# Side-chain swaps in a nanobody against a transglycosylase SLT domain protein

The target is a transglycosylase SLT domain-containing protein from an unclassified Phenylobacterium.

Target sequence: MILDLAAALSLAQACAPQVATETLLAIVQVESGFDTLAIGVNGGSRPGARPSSAHQAAREAERLLRAGANLDLGLGQINSRNLAWLDLSIEDAFDPCRNLAAAGRVLTLNYRRTSRDTGHGQTALSQALSLYNTGDQVRGQHNGYVAKVRAAARAMAPSLTQTLGAPSTANVPSHDVFSGAASLALVFITPDQRETSSLALPEGAGR

Starting nanobody, numbered sequentially along the chain: QVQLQESGGGLVQAGGSLRLSCAASGNTYLTNIIGWYRQAPGKEREFVAAIADDDFTNYADSVKGRFTISRDNAKNTVYLQMNSLKPEDTAVYYCASQGGDYWGQGTQVTVSS

Predicted starting complex, target first:
């Protein structure tokens, strides 16, 4: 099922309140196009028929995993190898709320790690996004993923501002980019404040 | 790249304790979350416990209350304290990075009845 923006916004606010809604929804747009039943197959062919329900999606994912596939599941494209430590079942990965909460947790952990090294701000956020996609702090910047997420955030900004109804009050956020109000303003005000990637690393772990 | 090395396995009597270590070297961004997994002969690998860089922890139900995961970021080492060991805890124990792309070589734990 493909969520419209209003439904996705409501779920993100309820299920992942620790992450700026605009940032999380930009990731979800790039990862799944808001398809709650998305199944990505790493290093293989995507399944032919789209699942019509969460139950059907879970059965297909289970079949592929028994065959040895490495999968990305649901709205945030949560990797199948991360389900256990995220405390998710395969069926939970196709629940929109639980998937968004897990995606928010992964991003939060990534950002806390990157901000310890580089301080809070757009450099740390770009590294956290890169980790989300590739498991590496720079490869997602070189493969275009971070640019895609920022472009998605910019494209959504008029609709999100209209839907949220709240003006941005933070022009220069505190270094906690994942606080609600500061994170919202940071995403919309600063996507053009890119920092230069200092390293190119080989491809590694996925999201 | 990250290299993960387990140690601390061995033979122990039921009811005993062991402490496993997972030492990480290389790109420590890949150790943001470290998990412990185990595989008994003839069984599939199963999740045991995980710890994040901010000390968030999660445990498999079968080990809750008996096992404690911890980390020392200064030493880039994750620990698994295993108490009240049972014969069904017998397995090769592995540590792994987030996403399961980097694994240690494993350490054998054998619990005699």
């Amino acid at each position: 099922m493909i969520l419209d923006l209003a439904a996705a916004l409501s779920l993100a606010q309820a299920c992942a309140p620790q992450v700026a809604t605009e940032t999380l929804l930009a990731i979800v747009q790039v990862e799944s196009g808001f398809d709650t039943l998305a199944i990505g197959v790493n290093g293989g062919s995507r399944p032919g028929a789209r699942p019509s329900s969460a139950h059907q999606a879970a059965r297909e994912a289970e079949r592929l995993l028994r065959a040895g596939a490495n999968l990305d599941l649901g709205l945030g494209q949560i990797n199948s190898r991360n389900l256990a430590w995220l405390d998710l079942s395969i069926e939970d990965a196709f629940d929109p709320c639980r998937n968004l909460a897990a995606a928010g947790r992964v991003l939060t952990l990534n950002y806390r790690r990157t901000s310890r090294d580089t301080g809070h701000g757009q450099t740390a956020l770009s590294q956290a996004l890169s980790l989300y996609n590739t498991g590496d702090q720079v490869r997602g910047q070189h493969n275009g993923y971070v640019a895609k997420v920022r472009a998605a955030a910019r494209a959504m900004a008029p609709s999100l501002t209209q839907t949220l109804g709240a003006p941005s009050t933070a022009n220069v956020p505190s270094h906690d980019v994942f606080s609600g109000a500061a994170s919202l303003a940071l995403v919309f005000i600063t996507p053009d404040q890119r920092e230069t990637s200092s390293l190119a690393l080989p491809e590694g772990a996925g999201r | 790249q990250v290299q993960l090395q387990e140690s601390g396995g061995g033979l122990v009597q039921a009811g005993g304790s062991l402490r496993l270590s997972c030492a990480a070297s290389g790109n420590t961004y890949l150790t943001n979350i470290i998990g412990w997994y185990r595989q008994a002969p003839g069984k599939e690998r199963e999740f045991v416990a995980a710890i994040a860089d901010d000390d968030f922890t999660n445990y498999a139900d079968s080990v809750k209350g008996r096992f404690t995961i911890s980390r020392d970021n200064a030493k880039n080492t994750v620990y698994l304290q295993m108490n009240s060991l049972k014969p069904e805890d017998t397995a090769v124990y592995y540590c792994a990075s987030q996403g399961g792309d980097y694994w240690g070589q494993g350490t054998q734990v054998t619990v005699s009845s």

All structures and binding effects described here are computed predictions, not laboratory measurements.

## 1. Phe56Ile

Phe56, in the nanobody's CDR2, rests against the target's Arg105. Swapping it for isoleucine is predicted to strengthen binding, and this variant becomes the running best.

Ile56 lies against the same arginine, so the contacts alone do not explain the gain. A compact aliphatic group may simply fit beside the arginine's hydrocarbon stem more easily than a ring does.

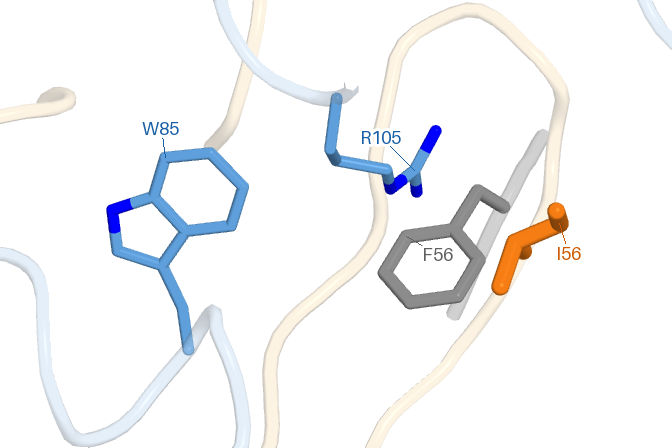
Phe56Ile beside the target's Trp85 and Arg105, with the old side chain in gray, the new one in orange and target residues in blue. Each close-up shows one of several predicted models, with close polar atoms joined by dashes; the discussion ignores those that don't recur across predictions.

## 2. Asp54Asn

In the running best, Asp54 of CDR2 forms a salt bridge with the target's Arg105 and touches its Leu109. Asparagine here is predicted to weaken binding greatly, and the swap is dropped.

The variant cannot be placed on the target with confidence, so there are no new contacts to read. Asparagine keeps nearly the same shape but has no charge, which suggests that the negative charge matters.

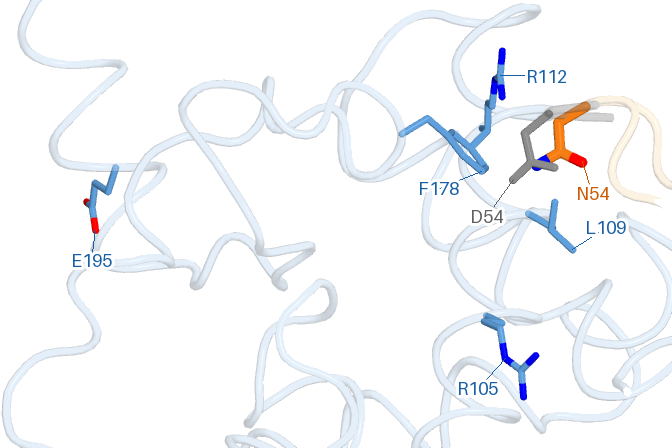
Asp54Asn with the target's Arg105, Leu109 and Arg112.

## 3. Ile33Val

Ile33, in CDR1, sits against the target's Trp85 and Leu109. Shortening it to valine is predicted to improve binding by a wide margin, giving a new running best.

Val33 stays on Trp85 but no longer reaches Leu109. A lost contact is no explanation for a gain, though isoleucine's extra carbon may have crowded this hydrophobic patch.

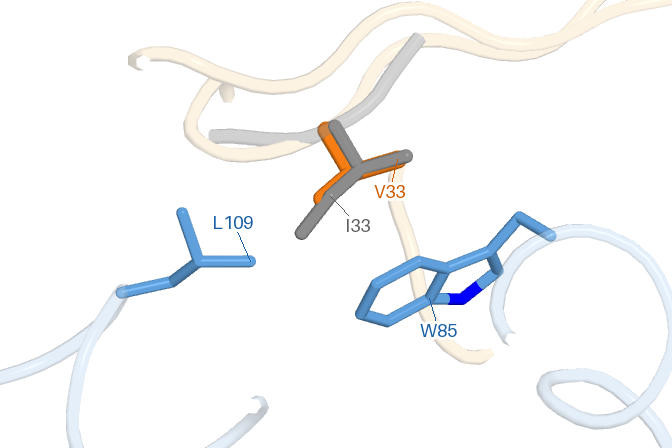
Ile33Val with the target's Trp85 and Leu109.

## 4. Tyr29Lys

Tyr29 of CDR1 lies across the target's Arg113, Thr114, Asp117, Leu131 and Gln137, and hydrogen-bonds to Asp117. A swap to lysine is predicted to impair binding, so tyrosine stays.

Lys29 makes a salt bridge with Asp117 and a backbone hydrogen bond to Arg113, but the ring's packing is gone. The new charge pair apparently does not make up for this, perhaps because it brings a positive charge close to the target's arginines.

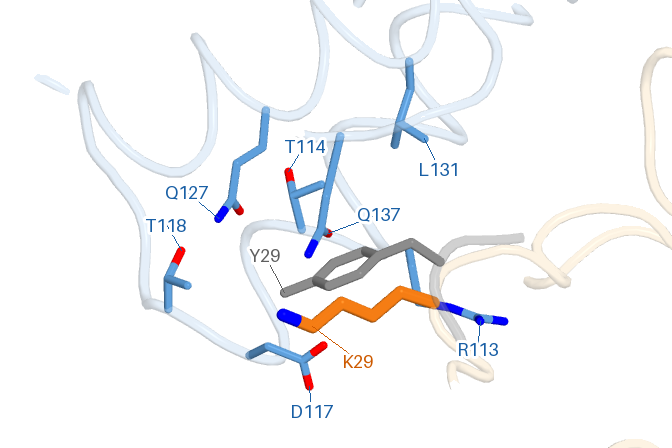
Tyr29Lys among the target's Arg113, Thr114, Asp117, Leu131 and Gln137.

## 5. Thr31Asp

Thr31, also in CDR1, hydrogen-bonds to the target's Arg113. With aspartate in its place, binding is predicted to weaken sharply, and the running best is unchanged.

Asp31 finds no lasting partner and the nanobody shifts. Its Thr28 loses a backbone hydrogen bond to Arg113, while its Tyr29 lets go of the target's Thr114 and Asp117. A nearby arginine evidently does not guarantee a salt bridge, and the acid may instead disturb the way the loop sits.

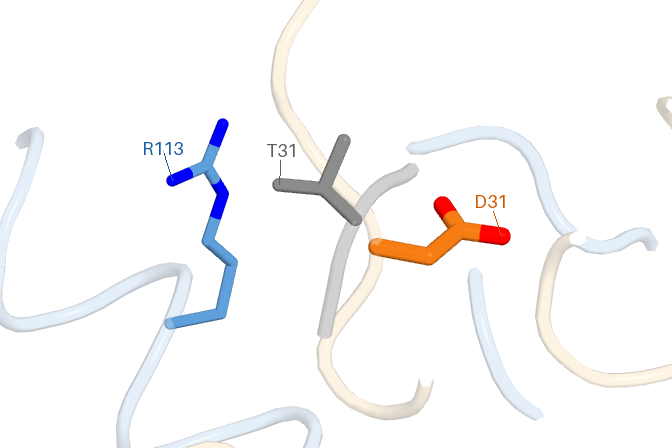
Thr31Asp beside the target's Arg113.

## 6. Gly100Glu

Gly100, in CDR3, only grazes the target's Arg81. Glutamate at this position is predicted to strengthen binding and is carried forward.

Glu100 lies against Arg81, adding contact where glycine has no side chain to offer. The opposite charges probably help too, although no salt bridge appears in the model.

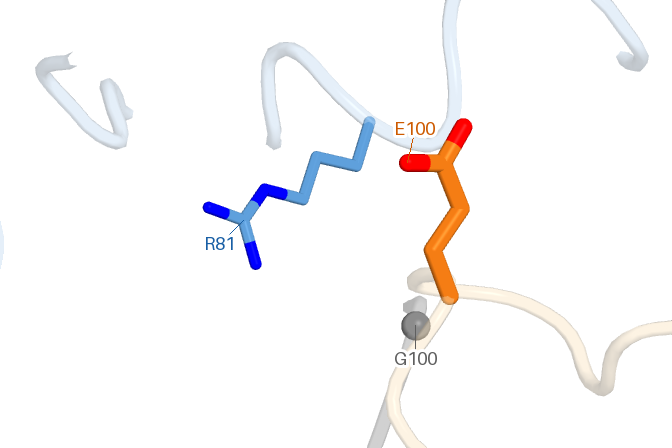
Gly100Glu beside the target's Arg81.

## 7. Asn32Tyr

Asn32 of CDR1 hydrogen-bonds to the target's Asn110 and Arg113 and also leans on that arginine. Replacing it with tyrosine is predicted to impair binding, and the variant is set aside.

Tyr32 touches the target's Trp85, Leu109, Asn110 and Arg113 and keeps a hydrogen bond to Asn110. The nanobody's Thr31 also gains a backbone hydrogen bond to Arg113. These richer contacts do not account for the outcome, but the rigid ring may be too bulky to fit comfortably.

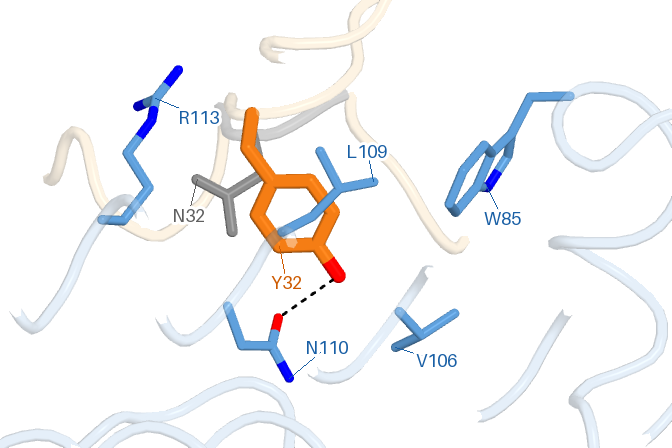
Asn32Tyr with the target's Trp85, Leu109, Asn110 and Arg113.

## 8. Glu100Tyr

The nanobody's Glu100, which rests on the target's Arg81, is swapped for tyrosine. This is predicted to weaken binding considerably, so glutamate remains.

Tyr100 hardly meets Arg81, and a new hydrogen bond from the nanobody's Asn32 to the backbone of the target's Leu109 does not compensate. Together with the glycine comparison, this suggests that glutamate helps through its charge and flexibility more than its size.

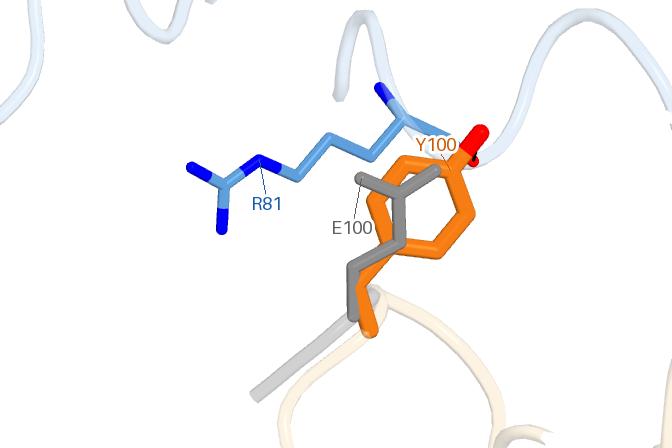
Glu100Tyr beside the target's Arg81.

## 9. Tyr29Gln

The nanobody's Tyr29 touches the target's Arg113, Thr114, Leu131 and Gln137 and hydrogen-bonds to Asp117. Glutamine here is predicted to leave binding about the same, and the running best keeps tyrosine.

Gln29 retains the Asp117 hydrogen bond and the Thr114 contact. Nearby, the nanobody's Thr31 gains a backbone hydrogen bond to Arg113 as Asn32 loses its own bond to that residue. The ring therefore seems dispensable. What tyrosine and glutamine share, and lysine lacks, is a neutral hydrogen-bonding group and contact with Thr114.

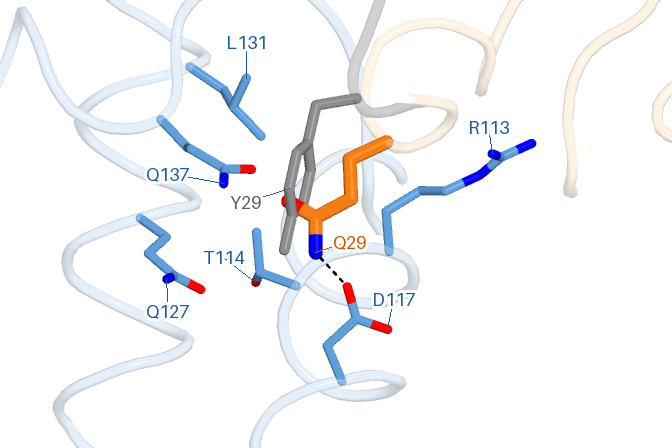
Tyr29Gln among the target's Arg113, Thr114, Asp117, Leu131 and Gln137.

## 10. Asp54Glu

This swap lengthens the nanobody's Asp54, which pairs with the target's Arg105 and touches Leu109, to glutamate. It is predicted to impair binding severely and is not kept.

Glu54 holds no stable contact. The nanobody's Asp53 picks up a salt bridge to the target's Arg112, but CDR1 suffers: Thr31 loses its hydrogen bond to the target's Arg113, and Asn32 its bond to Asn110. Charge alone seems insufficient at position 54, where the acid probably also needs aspartate's short reach.

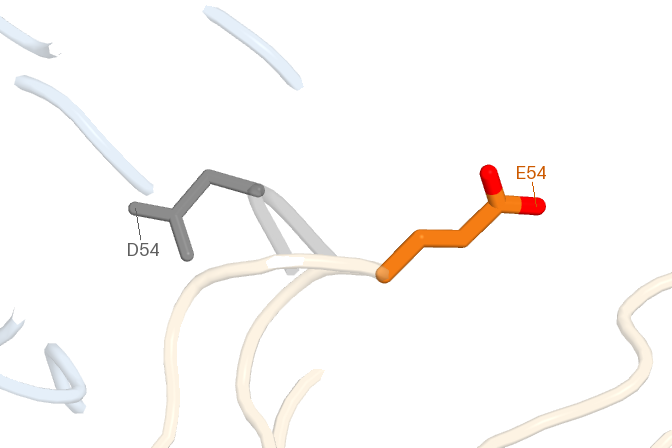
Asp54Glu, with the old binder laid onto the new pose and no target residue near enough to draw.

## 11. Thr28Gly

Thr28 of CDR1 makes a backbone hydrogen bond to the target's Arg113. Removing its side chain with a swap to glycine is predicted to weaken binding markedly, so threonine is retained.

Gly28 has no consistent contact and the pose moves. The nanobody's Asp101 gains a salt bridge to the target's Arg81, but its Tyr29 comes away from Arg113, Thr114 and Asp117. Threonine's branched side chain may hold the loop in a shape that flexible glycine cannot maintain.

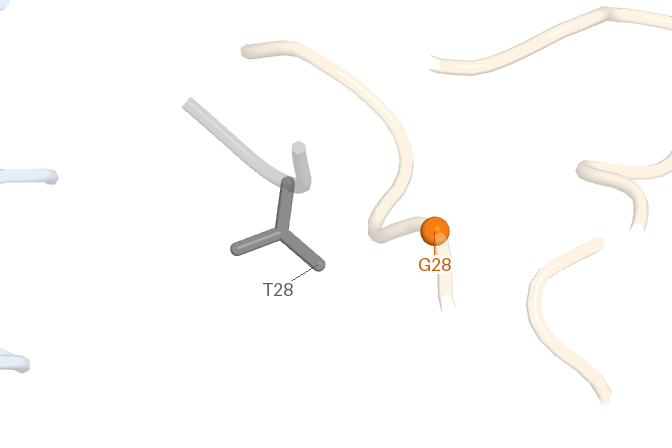
Thr28Gly, with the old binder overlaid on the new pose and no target residue within drawing range.

## 12. Asp54Ile

Isoleucine now replaces the nanobody's Asp54, the residue that meets the target's Arg105 and Leu109. The swap is predicted to impair binding heavily, and aspartate stays.

Ile54 makes no dependable contact and the nanobody repositions. Its Asp53 and Asp55 pair with the target's Arg112, while Thr31 and Asn32 lose the same hydrogen bonds as with glutamate. An amide, a longer acid and a hydrophobic group all fare poorly here, which points to a need for both aspartate's charge and its geometry.

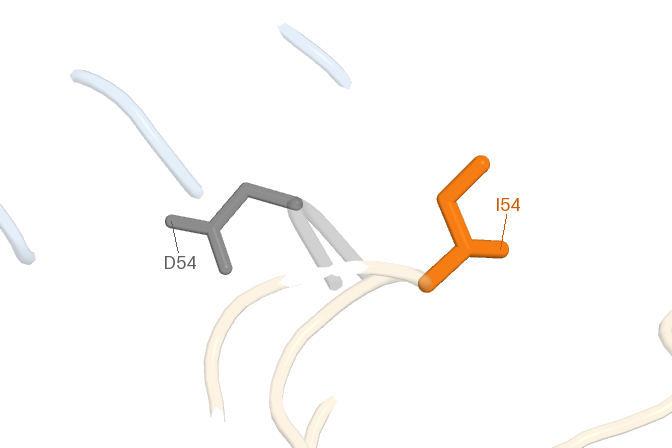
Asp54Ile, with the old binder superposed on the new pose and no target residue close enough to show.

## 13. Gly99Lys

Gly99, in CDR3, hydrogen-bonds through its backbone to the target's Asn82. Introducing lysine is predicted to weaken binding substantially, and the variant is discarded.

Lys99 keeps that bond and touches the target's Asn79, Asn82, Pro202 and Glu203. However, the pose shifts and the nanobody's Thr31 loses its hydrogen bond to the target's Arg113. Making room for a long, positive side chain near the target's Arg81 may cost more than the added contacts return.

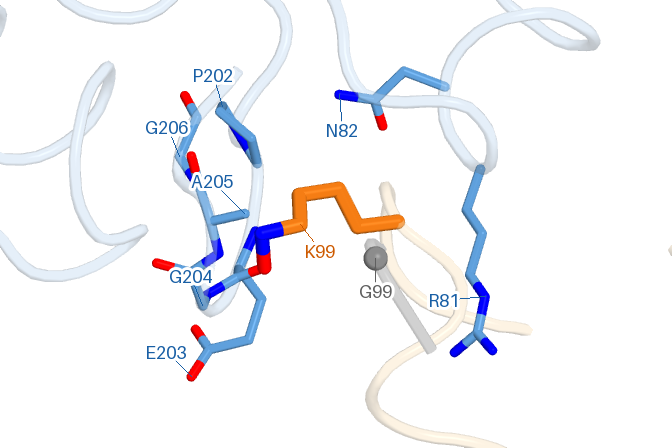
Gly99Lys with the target's Arg81, Asn82, Pro202 and Glu203.

## 14. Asn32Leu

The nanobody's Asn32, hydrogen-bonded to the target's Asn110 and Arg113 and resting on the latter, is swapped for leucine. Binding is predicted to improve, and this variant takes over as the running best.

Leu32 gives up those hydrogen bonds and nestles against the target's Leu109 and Arg113. Elsewhere in the nanobody, Thr31 loses its bond to Arg113 while Thr28 gains one, Asp53 forms a salt bridge with the target's Arg112, and Asp54 leans on that same arginine. Leucine probably supplies hydrophobic contact without tyrosine's bulk, though the neighboring adjustments may contribute.

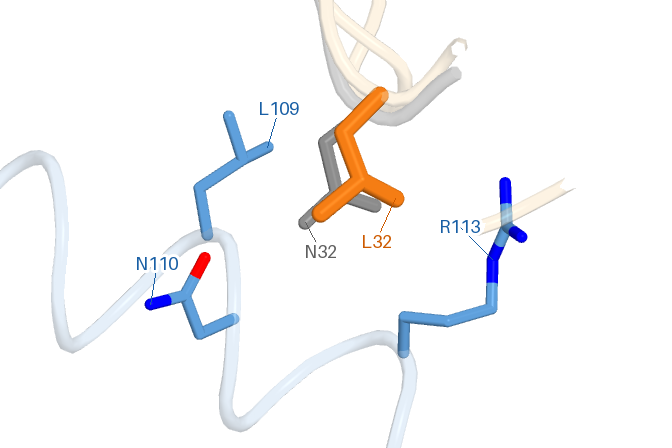
Asn32Leu with the target's Leu109, Asn110 and Arg113.

## 15. Thr28Asp

The nanobody's Thr28 now hydrogen-bonds to the target's Arg113 through both backbone and side chain. Aspartate in its place is predicted to impair binding strongly, so the swap is rejected.

Asp28 keeps the backbone bond but sits close to the target's Asp117, where like charges probably repel. The pose shifts, and the nanobody's Tyr29 loses the same contacts as it does with Gly28. Both swaps suggest that threonine helps position its neighbor.

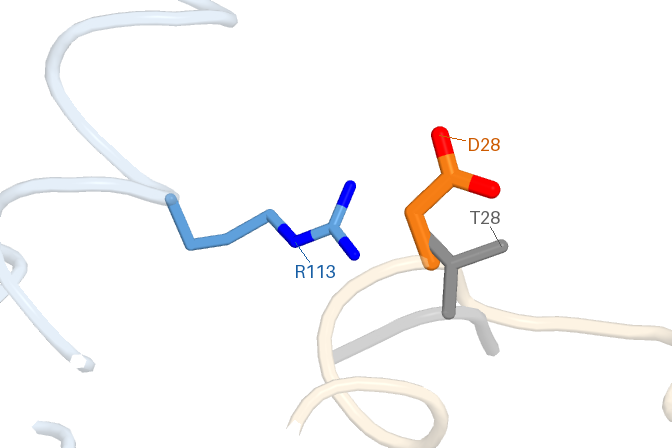
Thr28Asp beside the target's Arg113.

## 16. Ile56Leu

Ile56 of CDR2 lies against the target's Arg105. Its isomer leucine is predicted to make little difference to binding, and the running best keeps isoleucine.

Leu56 touches the same arginine, although the nanobody's Asp53 loses its salt bridge to the target's Arg112. The site seems to accept a medium-sized aliphatic side chain with either branching pattern.

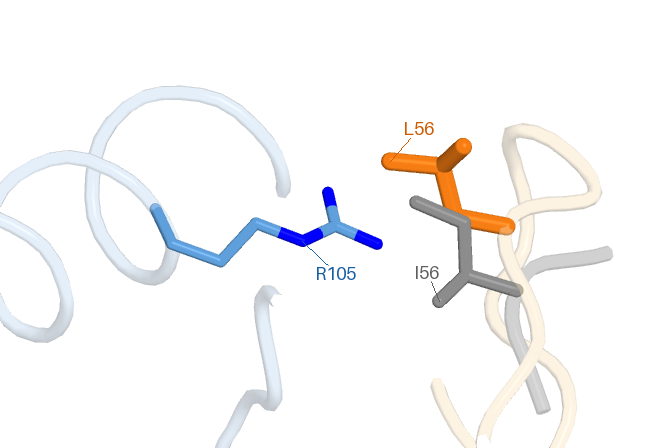
Ile56Leu beside the target's Arg105.

## The resulting design

The best design overall combines Phe56Ile, Ile33Val, Gly100Glu and Asn32Leu. It is predicted to bind much more strongly than the starting nanobody, and its interface is modelled with confidence.

Final sequence: QVQLQESGGGLVQAGGSLRLSCAASGNTYLTLVIGWYRQAPGKEREFVAAIADDDITNYADSVKGRFTISRDNAKNTVYLQMNSLKPEDTAVYYCASQGEDYWGQGTQVTVSS

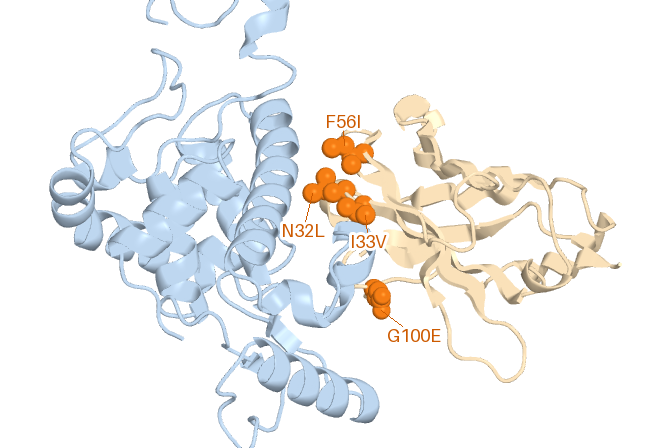
The whole final complex, with the target in pale blue, the nanobody in pale orange and side chains that differ from the start as orange spheres.

## What this target wants from a binder

The site is mostly helical, with arginines flanking a hydrophobic patch at the target's Trp85 and Leu109. On that patch, the predictions favor modest aliphatic side chains at nanobody positions 32 and 33, namely leucine and valine. The nanobody's Phe47, Ala50 and Ala52 also cover it but were not varied.

Facing the arginines, the predictions favor precisely placed acids. The nanobody's Asp54 pairs with the target's Arg105, and none of the replacements tried is tolerated. Glu100 suits the target's Arg81, while the untested Asp53 engages Arg112, Arg113 and Arg116. Isoleucine or leucine at position 56 adds packing on Arg105.

In CDR1, the predictions favor Thr28 against the target's Arg113 and a neutral hydrogen-bonding residue, tyrosine or glutamine, at position 29 facing Asp117. In CDR3, they favor keeping Gly99, whose backbone binds the target's Asn82.

The nanobody swaps to avoid are lysine at 29 or 99, tyrosine at 32 or 100, glycine at 28, and aspartate at 28 or 31, despite the arginine nearby. Across these variants, extra contacts are a poor guide to predicted binding, and every swap noted to shift the pose is predicted to weaken it greatly.